Side-chain changes in a minibinder against the Internal (Core) protein

The binder covered a broad surface of its target, the Internal (Core) protein, made up of several strands, the loops around them and neighbouring helices. This surface mixed aromatic and aliphatic side chains with polar and charged ones. The binder was a chain of 67 residues with three helices. All structures and outcomes below came from computation, not measurement, and real binding may differ.

Target sequence: MYIRKATEPDVHYFLWHLSADDVNECKANYGSTVGLSERLLKHLSPSSVVLTNGVGEVFAYGGNQGDNVWFLTSGLVYNLGPKEKREFIKRISEYRDLMLDQYGTIWNYVWSGNKSHIKFLKLLGAKFHDDWTISPVTGERFQLFTISKEVNRVRAN

Starting binder sequence: FWNYTRFLQEAMKNYSLEEKVRILAKQYRAARKRGVGGDVDAFLESYGYDMDDPEDRALADALAAAV

The two are predicted to dock like this:
Amino acid sequence: MYIRKATEPDVHYFLWHLSADDVNECKANYGSTVGLSERLLKHLSPSSVVLTNGVGEVFAYGGNQGDNVWFLTSGLVYNLGPKEKREFIKRISEYRDLMLDQYGTIWNYVWSGNKSHIKFLKLLGAKFHDDWTISPVTGERFQLFTISKEVNRVRAN
Amino acid sequence: FWNYTRFLQEAMKNYSLEEKVRILAKQYRAARKRGVGGDVDAFLESYGYDMDDPEDRALADALAAAV
Repeated sequence: MYIRKATEPDVHYFLWHLSADDVNECKANYGSTVGLSERLLKHLSPSSVVLTNGVGEVFAYGGNQGDNVWFLTSGLVYNLGPKEKREFIKRISEYRDLMLDQYGTIWNYVWSGNKSHIKFLKLLGAKFHDDWTISPVTGERFQLFTISKEVNRVRAN
Repeated sequence: FWNYTRFLQEAMKNYSLEEKVRILAKQYRAARKRGVGGDVDAFLESYGYDMDDPEDRALADALAAAV
């Protein structure tokens, strides 16, 4: 697996495979999946990346705007064996380190109900703060997290 | 890493300028407390706002005045 610049065909492929947890987080933020494909295509930019195996499978779609970093996951990750899951974590950790080298600290919000993503963020070294917000559409809570160069080493394997 | 910030703009598209500023000011102050998000313009760009768009520029100016 490797990270490369995202293309429009990658986003179309990824839309067919978006994980149930990320679908649920989109619903928690916006109240539905209406317009989701248009929004994910709008995220496509020169800084957008995908994690792929080189045979047309897309496992993650992400990017940044300054120190604000985002990623979405494919349901295909659930079907990976242990070796490939460790490689997935390793490639995402390398991208995190690239962003930390450039920005020092990176940030986003995560839906408080998305326990699997919260666990994954903790693995990546995220610190969860007492700062939170709500979706103006749903009232669901979103928690601020940061990842910093000087905090929490990820222990893979 | 999640895409909360890109969805918020769409969720608030029908809100008044005053309502948008109130919601974003809370999040901006939280970001500043944690040393992230940059200045007002950079912070709004994280949410997908375009500082070359006159409506988005007006939002940025109103946010800066409120914080």

Each mutant carried one change to the binder and was compared with the current lead, the best design up to that point, which at first was the starting binder.

1. Changing valine 36 to alanine was thought to leave the binder far less able to bind the target. From its loop, Val36 had packed against target Thr105 and Trp107, whereas alanine made no lasting contact and the binder shifted on the surface. The lost methyl groups had probably helped to seat the loop. Valine was kept.

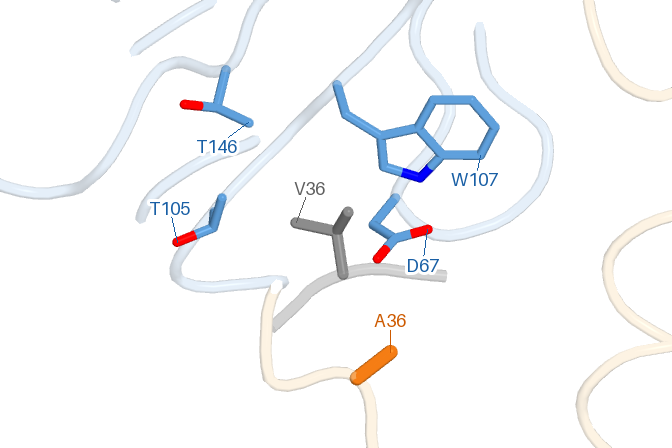
Valine 36 to alanine near target Asp67, Thr105, Trp107 and Thr146, with the old side chain gray, the new one orange and target residues blue. Each close-up shows one of several predicted models, with close polar atoms joined by dashes; the description keeps to bonds found in a majority of the models.

2. The phenylalanine 43 to arginine mutant was predicted to lose much of its affinity. Arginine in the third helix still lay against target Trp107, as the ring had, but binder Tyr47 lost its own contact with that tryptophan. A flexible, charged chain was probably a poor substitute in this cluster of aromatic rings, and the change was dropped.

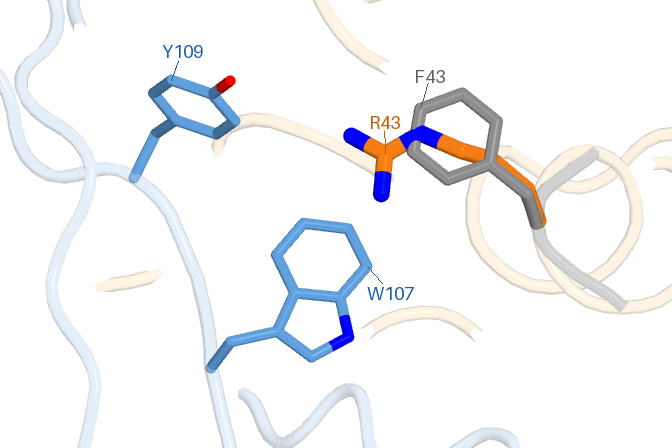
Phenylalanine 43 to arginine, with target Trp107 and Tyr109.

3. In the model, the tyrosine 4 to phenylalanine mutant seemed to bind about as strongly as the current lead. Either ring, in the first helix, packed against target Asn29, Tyr109, Thr133 and Phe142, and the backbone hydrogen bond to Asn29 survived. The hydroxyl therefore appeared dispensable in this design. With nothing gained, tyrosine stayed.

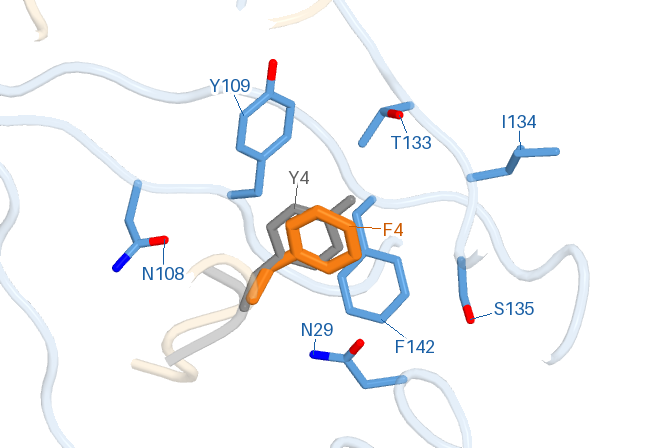
Tyrosine 4 to phenylalanine, with target residues including Asn29, Tyr109, Thr133 and Phe142.

4. For tyrosine 47 to arginine, the predicted outcome was a loss of affinity. Arginine preserved the third helix's packing at this point on target Trp107 and added a hydrogen bond to target Asn68, but binder Thr5 lost its hold on that same asparagine. The new bond may simply have displaced an existing one, at the cost of an aromatic ring. Tyrosine was retained.

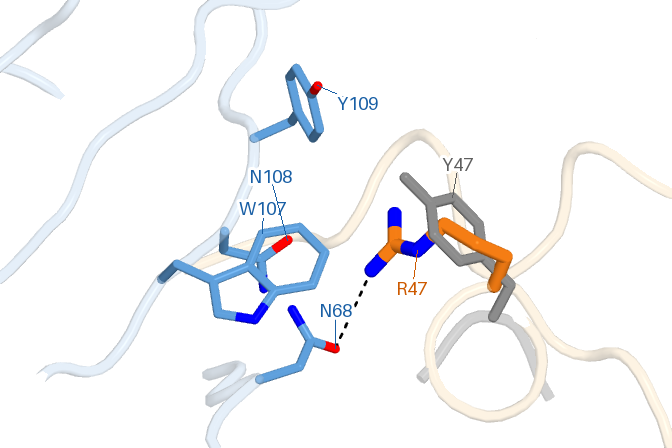
Tyrosine 47 to arginine, with target Asn68, Trp107, Asn108 and Tyr109.

5. The tryptophan 2 to phenylalanine mutant was computed to bind more tightly than the current lead. In the N-terminal loop, tryptophan had packed against target Phe71, Leu121 and Phe145. Phenylalanine kept these partners and the backbone hydrogen bond to target Asn108, while also packing against Val69, Trp70 and Asn108 and pairing its backbone with that of Phe71. The smaller ring probably let the loop settle closer to the target strand. This mutant became the current lead.

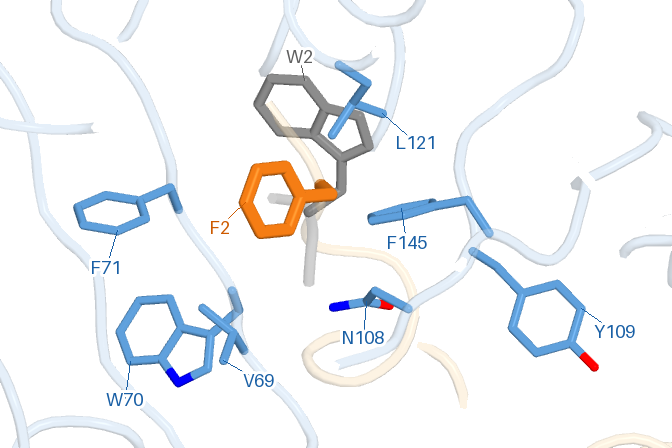
Tryptophan 2 to phenylalanine, with target residues including Val69, Trp70, Phe71, Leu121 and Phe145.

6. Set against that new lead, phenylalanine 2 to leucine gave a weaker predicted binder. Leucine left the ring's largely hydrophobic site for target Glu25 and Leu72, and lost the backbone pairing with target Phe71. Taken with the previous mutant, this suggested that a single aromatic ring fitted better than either a double ring or a branched chain. Phe2 remained.

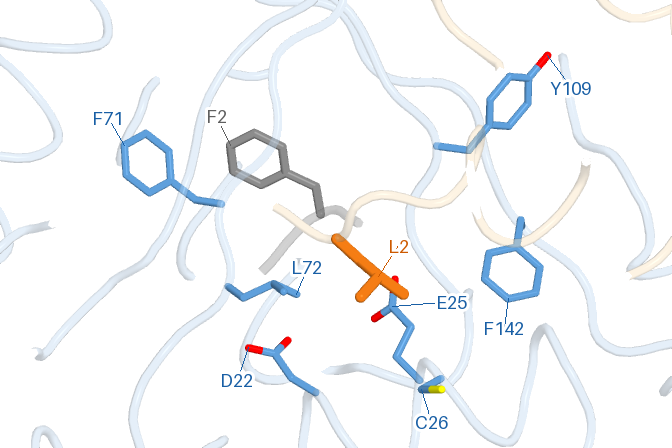
Phenylalanine 2 to leucine, with target residues including Glu25, Phe71 and Leu72.

7. Changing phenylalanine 43 to tyrosine was expected to leave the binder less able to bind. The ring still packed on target Trp107 and the hydroxyl found no target partner, while binder Phe7 lost touch with target Tyr30 and Leu40. The local contacts did not explain the loss, although both this mutant and the arginine one suggested a position intolerant of polar groups. Phenylalanine was kept.

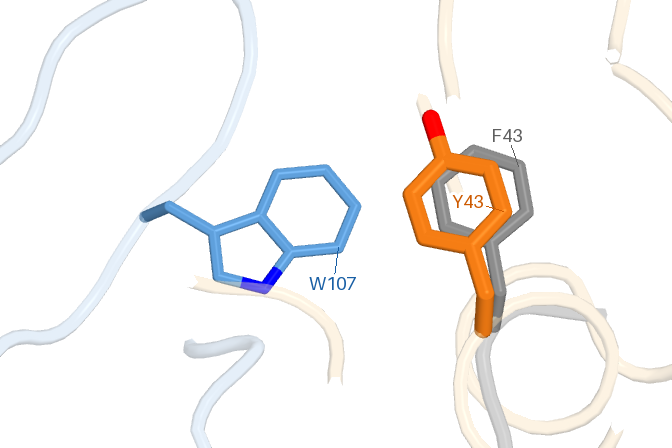
Phenylalanine 43 to tyrosine, with target Trp107.

8. The threonine 5 to alanine mutant was predicted to lose affinity. From the first helix, Thr5 had hydrogen-bonded to target Asn68 and packed against both it and Trp107, but alanine only grazed Asn68. Threonine probably suited this boundary between polar and aromatic surface because it offered both a hydroxyl and a methyl group. It stayed in place.

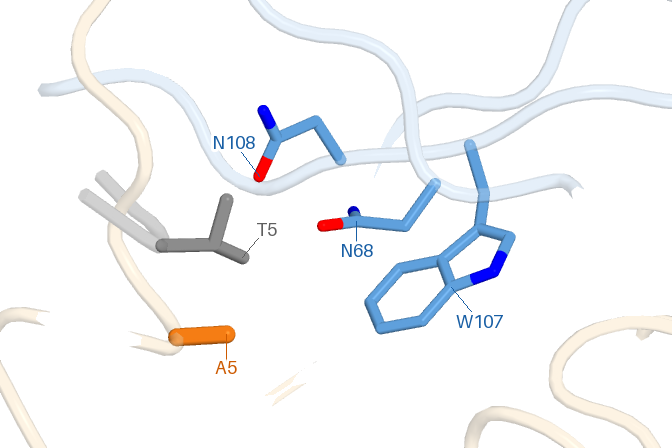
Threonine 5 to alanine, with target Asn68, Trp107 and Asn108.

9. The phenylalanine 1 to methionine mutant seemed, in the model, to bind more strongly than the current lead. The terminal phenylalanine had packed against target Thr73, Phe88, His117 and Phe120. Methionine stayed on His117 but traded the rest for Trp70, Asn108, Val110 and Phe145, preserving backbone hydrogen bonds to target Asp22, Phe71 and His117. Binder Phe2 meanwhile left target Leu121 and gained Glu25, Cys26 and Leu36. The flexible, nonpolar chain may have reached a space closed to a rigid ring. This mutant, carrying Met1 and Phe2, became the current lead.

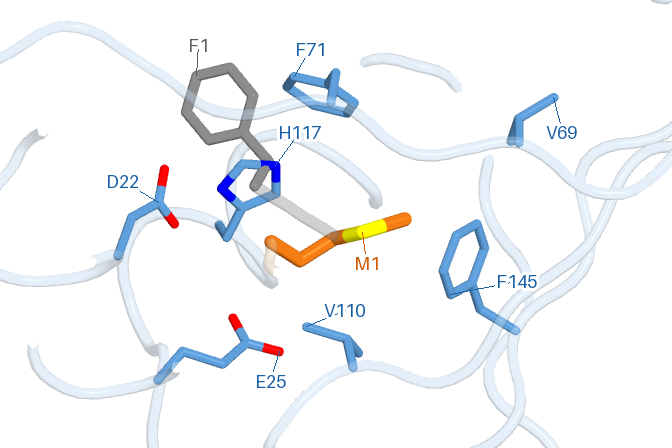
Phenylalanine 1 to methionine, with target residues including Asp22, Phe71, Val110, His117 and Phe145.

10. For arginine 34 to tyrosine, the prediction was little change in affinity. Arg34, in the second helix, had packed on target His129 and formed salt bridges with Asp130 and Asp131. Tyrosine gave up the charge pairing but packed against target His129, Asp131 and Leu144 and hydrogen-bonded to Asp131. The two arrangements appeared to be of similar value, and arginine was retained.

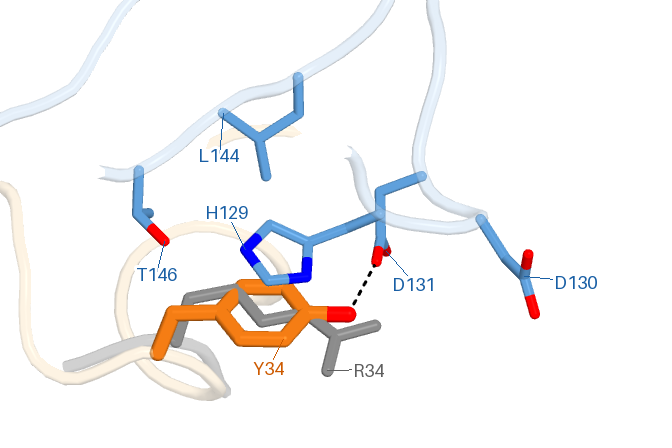
Arginine 34 to tyrosine, with target His129, Asp130, Asp131, Leu144 and Thr146.

11. The phenylalanine 7 to glutamine mutant was computed to bind less tightly than the current lead. The ring had reached from the first helix to target Asn29 and Tyr30 on one side and Ser135, Pro136 and Val137 on the other. Glutamine merely brushed target Cys26, Asn29, Tyr30 and Arg39. A slim polar chain probably could not fill this gap, and the change was not adopted.

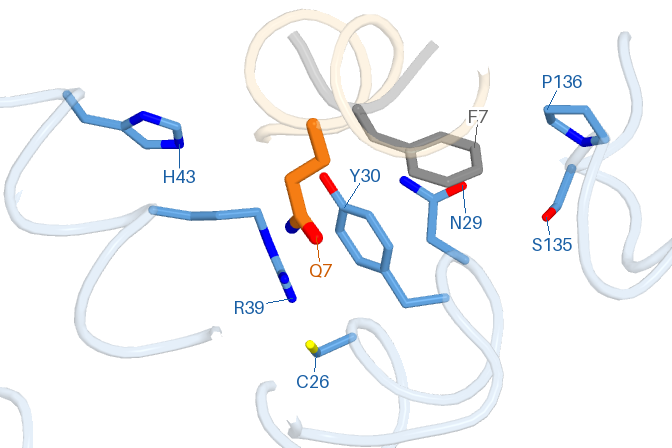
Phenylalanine 7 to glutamine, with target residues including Asn29, Tyr30, Ser135 and Pro136.

12. Valine 36 to alanine, now made in the lead carrying Met1 and Phe2, gave a much weaker predicted binder. The packing on target Thr105 and Trp107 disappeared, leaving a glancing contact with Asp67, and binder Met1, Asn3 and Tyr4 lost hydrogen bonds to the target. The remodelled N-terminus evidently did not make up for the loss of valine, which was kept.

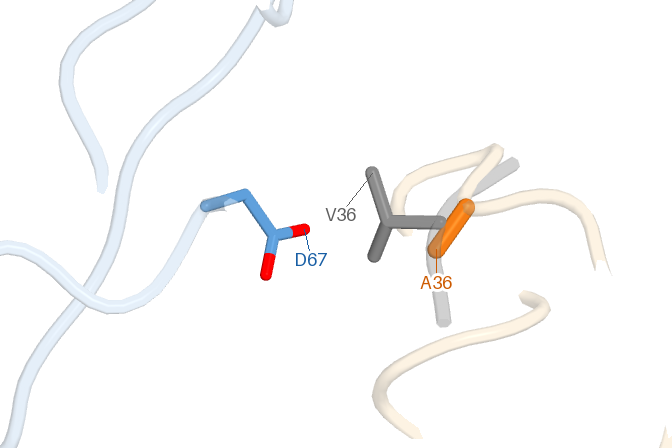
Valine 36 to alanine near target Asp67, with the old binder superimposed on the new pose.

13. Changing glutamate 10 to glutamine was thought to leave the binder less able to bind. Glu10, in the first helix, had formed a hydrogen bond with target Tyr30 and a salt bridge with Arg39, whereas glutamine only packed against Tyr30. Because the two side chains are nearly the same size, the negative charge was probably what mattered. Glutamate stayed.

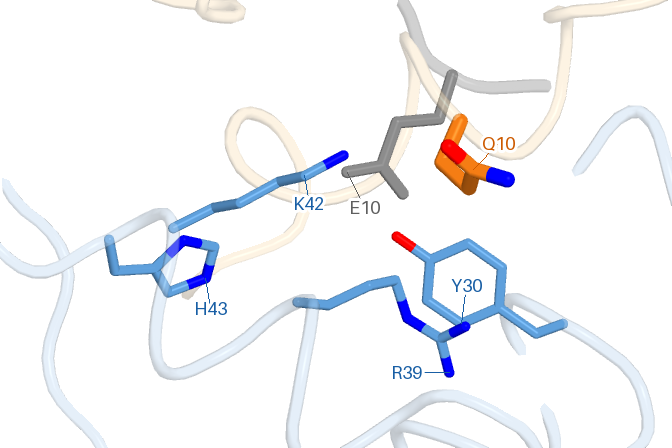
Glutamate 10 to glutamine, with target Tyr30, Arg39, Lys42 and His43.

14. The tyrosine 47 to valine mutant was predicted to lose a great deal of affinity. Tyrosine had rested on target Trp107, but valine made no consistent contact with the target. The longer arginine had still reached Trp107 and carried a smaller penalty in an earlier lead, so the position appeared to need reach and to prefer a ring. The change was dropped.

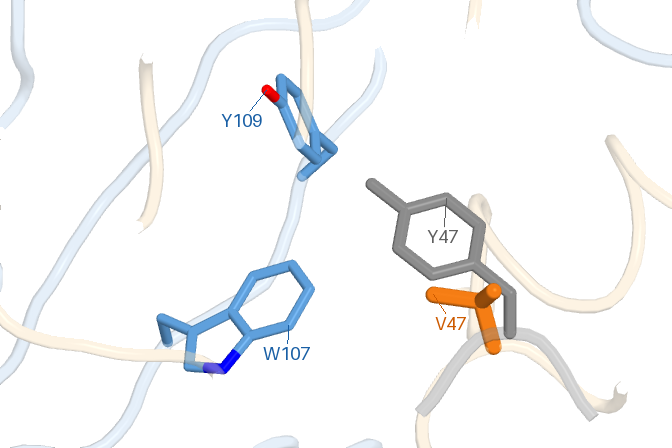
Tyrosine 47 to valine, with target Trp107 and Tyr109.

15. In the model, the alanine 11 to proline mutant seemed to bind less strongly than the current lead. Alanine had only skimmed target Pro136 and Val137, while proline packed against both and against Tyr30. However, binder Met1 lost its packing on target Trp70, Asn108 and Val110. Proline lacks a backbone amide hydrogen and may have distorted the first helix, outweighing the local gain. Alanine remained.

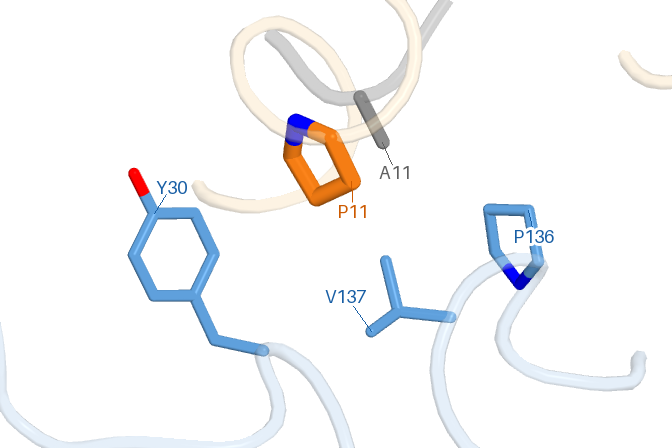
Alanine 11 to proline, with target Tyr30, Pro136 and Val137.

16. For glutamine 27 to asparagine, the predicted outcome was a loss of affinity. Both amides hydrogen-bonded from the second helix to target Thr133, but in the mutant binder Phe7 lost contact with target Ser135 and Pro136. Making the same bond with a shorter chain may have pulled the binder out of position. Glutamine was kept.

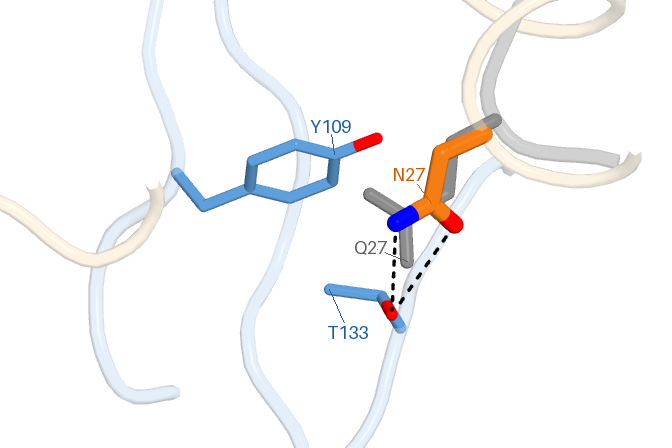
Glutamine 27 to asparagine, with target Tyr109 and Thr133.

17. The glutamate 45 to asparagine mutant was computed to bind about as tightly as the current lead. Either residue, in the third helix, packed against target Gln65, and the rest of the interface was undisturbed. Unlike Glu10, this glutamate had no salt bridge to the target, which probably explained why its charge could be spared. The lead was left unchanged.

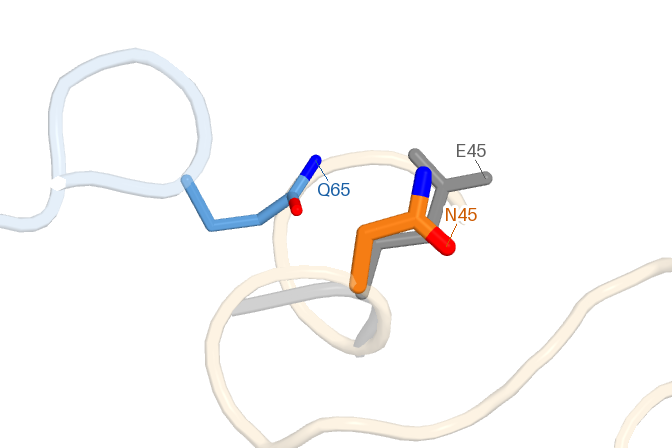
Glutamate 45 to asparagine, with target Gln65.

18. Set against the current lead, valine 36 to histidine gave a far weaker predicted binder. Histidine failed to replace valine's packing on target Thr105 and Trp107 and found no other stable partner, while binder Met1 and Asn3 lost hydrogen bonds to target Asp22 and Asn108, respectively. Since a larger, polar ring fared as poorly as alanine, the site appeared to need a compact, branched hydrophobic group. Valine was retained.

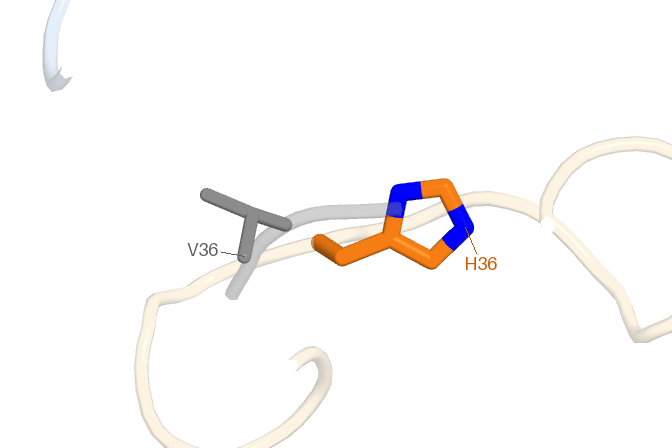
Valine 36 to histidine, with the old binder superimposed on the new pose and no target residue near enough to be drawn.

19. Changing alanine 30 to proline was expected to leave the binder far less able to bind. Both residues packed against target Asp131, and elsewhere binder Glu10 lost its hydrogen bond to target Tyr30. So small a difference in contacts hardly accounted for the outcome; more probably, proline strained the second helix, which also presented Gln27 and Arg34 to the target. Alanine stayed.

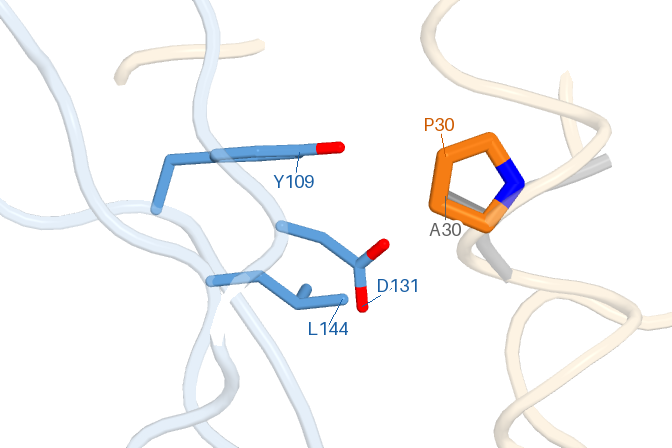
Alanine 30 to proline, with target Tyr109, Asp131 and Leu144.

The best design overall was the ninth mutant, which combined tryptophan 2 to phenylalanine with phenylalanine 1 to methionine. It was predicted to bind far better than the starting binder, and its interface was modelled with confidence.

Final binder sequence: MFNYTRFLQEAMKNYSLEEKVRILAKQYRAARKRGVGGDVDAFLESYGYDMDDPEDRALADALAAAV

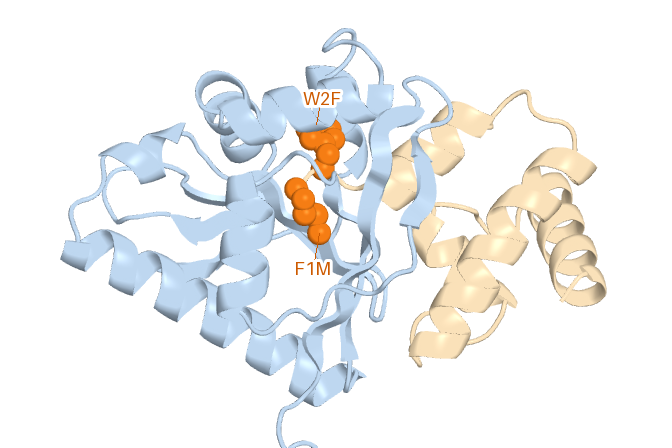
The whole final complex, with the target pale blue, the binder pale orange and the side chains that differ from the start as orange spheres.

For this target, the predictions favored close hydrophobic packing around its Trp107, supplied by a compact valine at binder position 36, an unsubstituted phenyl ring at 43 and a large aromatic at 47, with Thr5 linking this patch to target Asn68. At the binder's N-terminus they favored flexible methionine at position 1, its backbone paired with target Phe71, and a single aromatic ring at 2. A ring at binder position 7 was preferred for spanning target Tyr30 and Pro136, as were a negative charge at 10 facing target Arg39 and the full length of glutamine at 27 for reaching target Thr133. There was more freedom at binder position 4, which accepted tyrosine or phenylalanine, at 34, which accepted arginine or tyrosine, and at 45, which needed no charge. The predictions argued against shrinking or adding polarity to the side chains around target Trp107, and against proline at binder helix positions 11 and 30, even where it added contacts.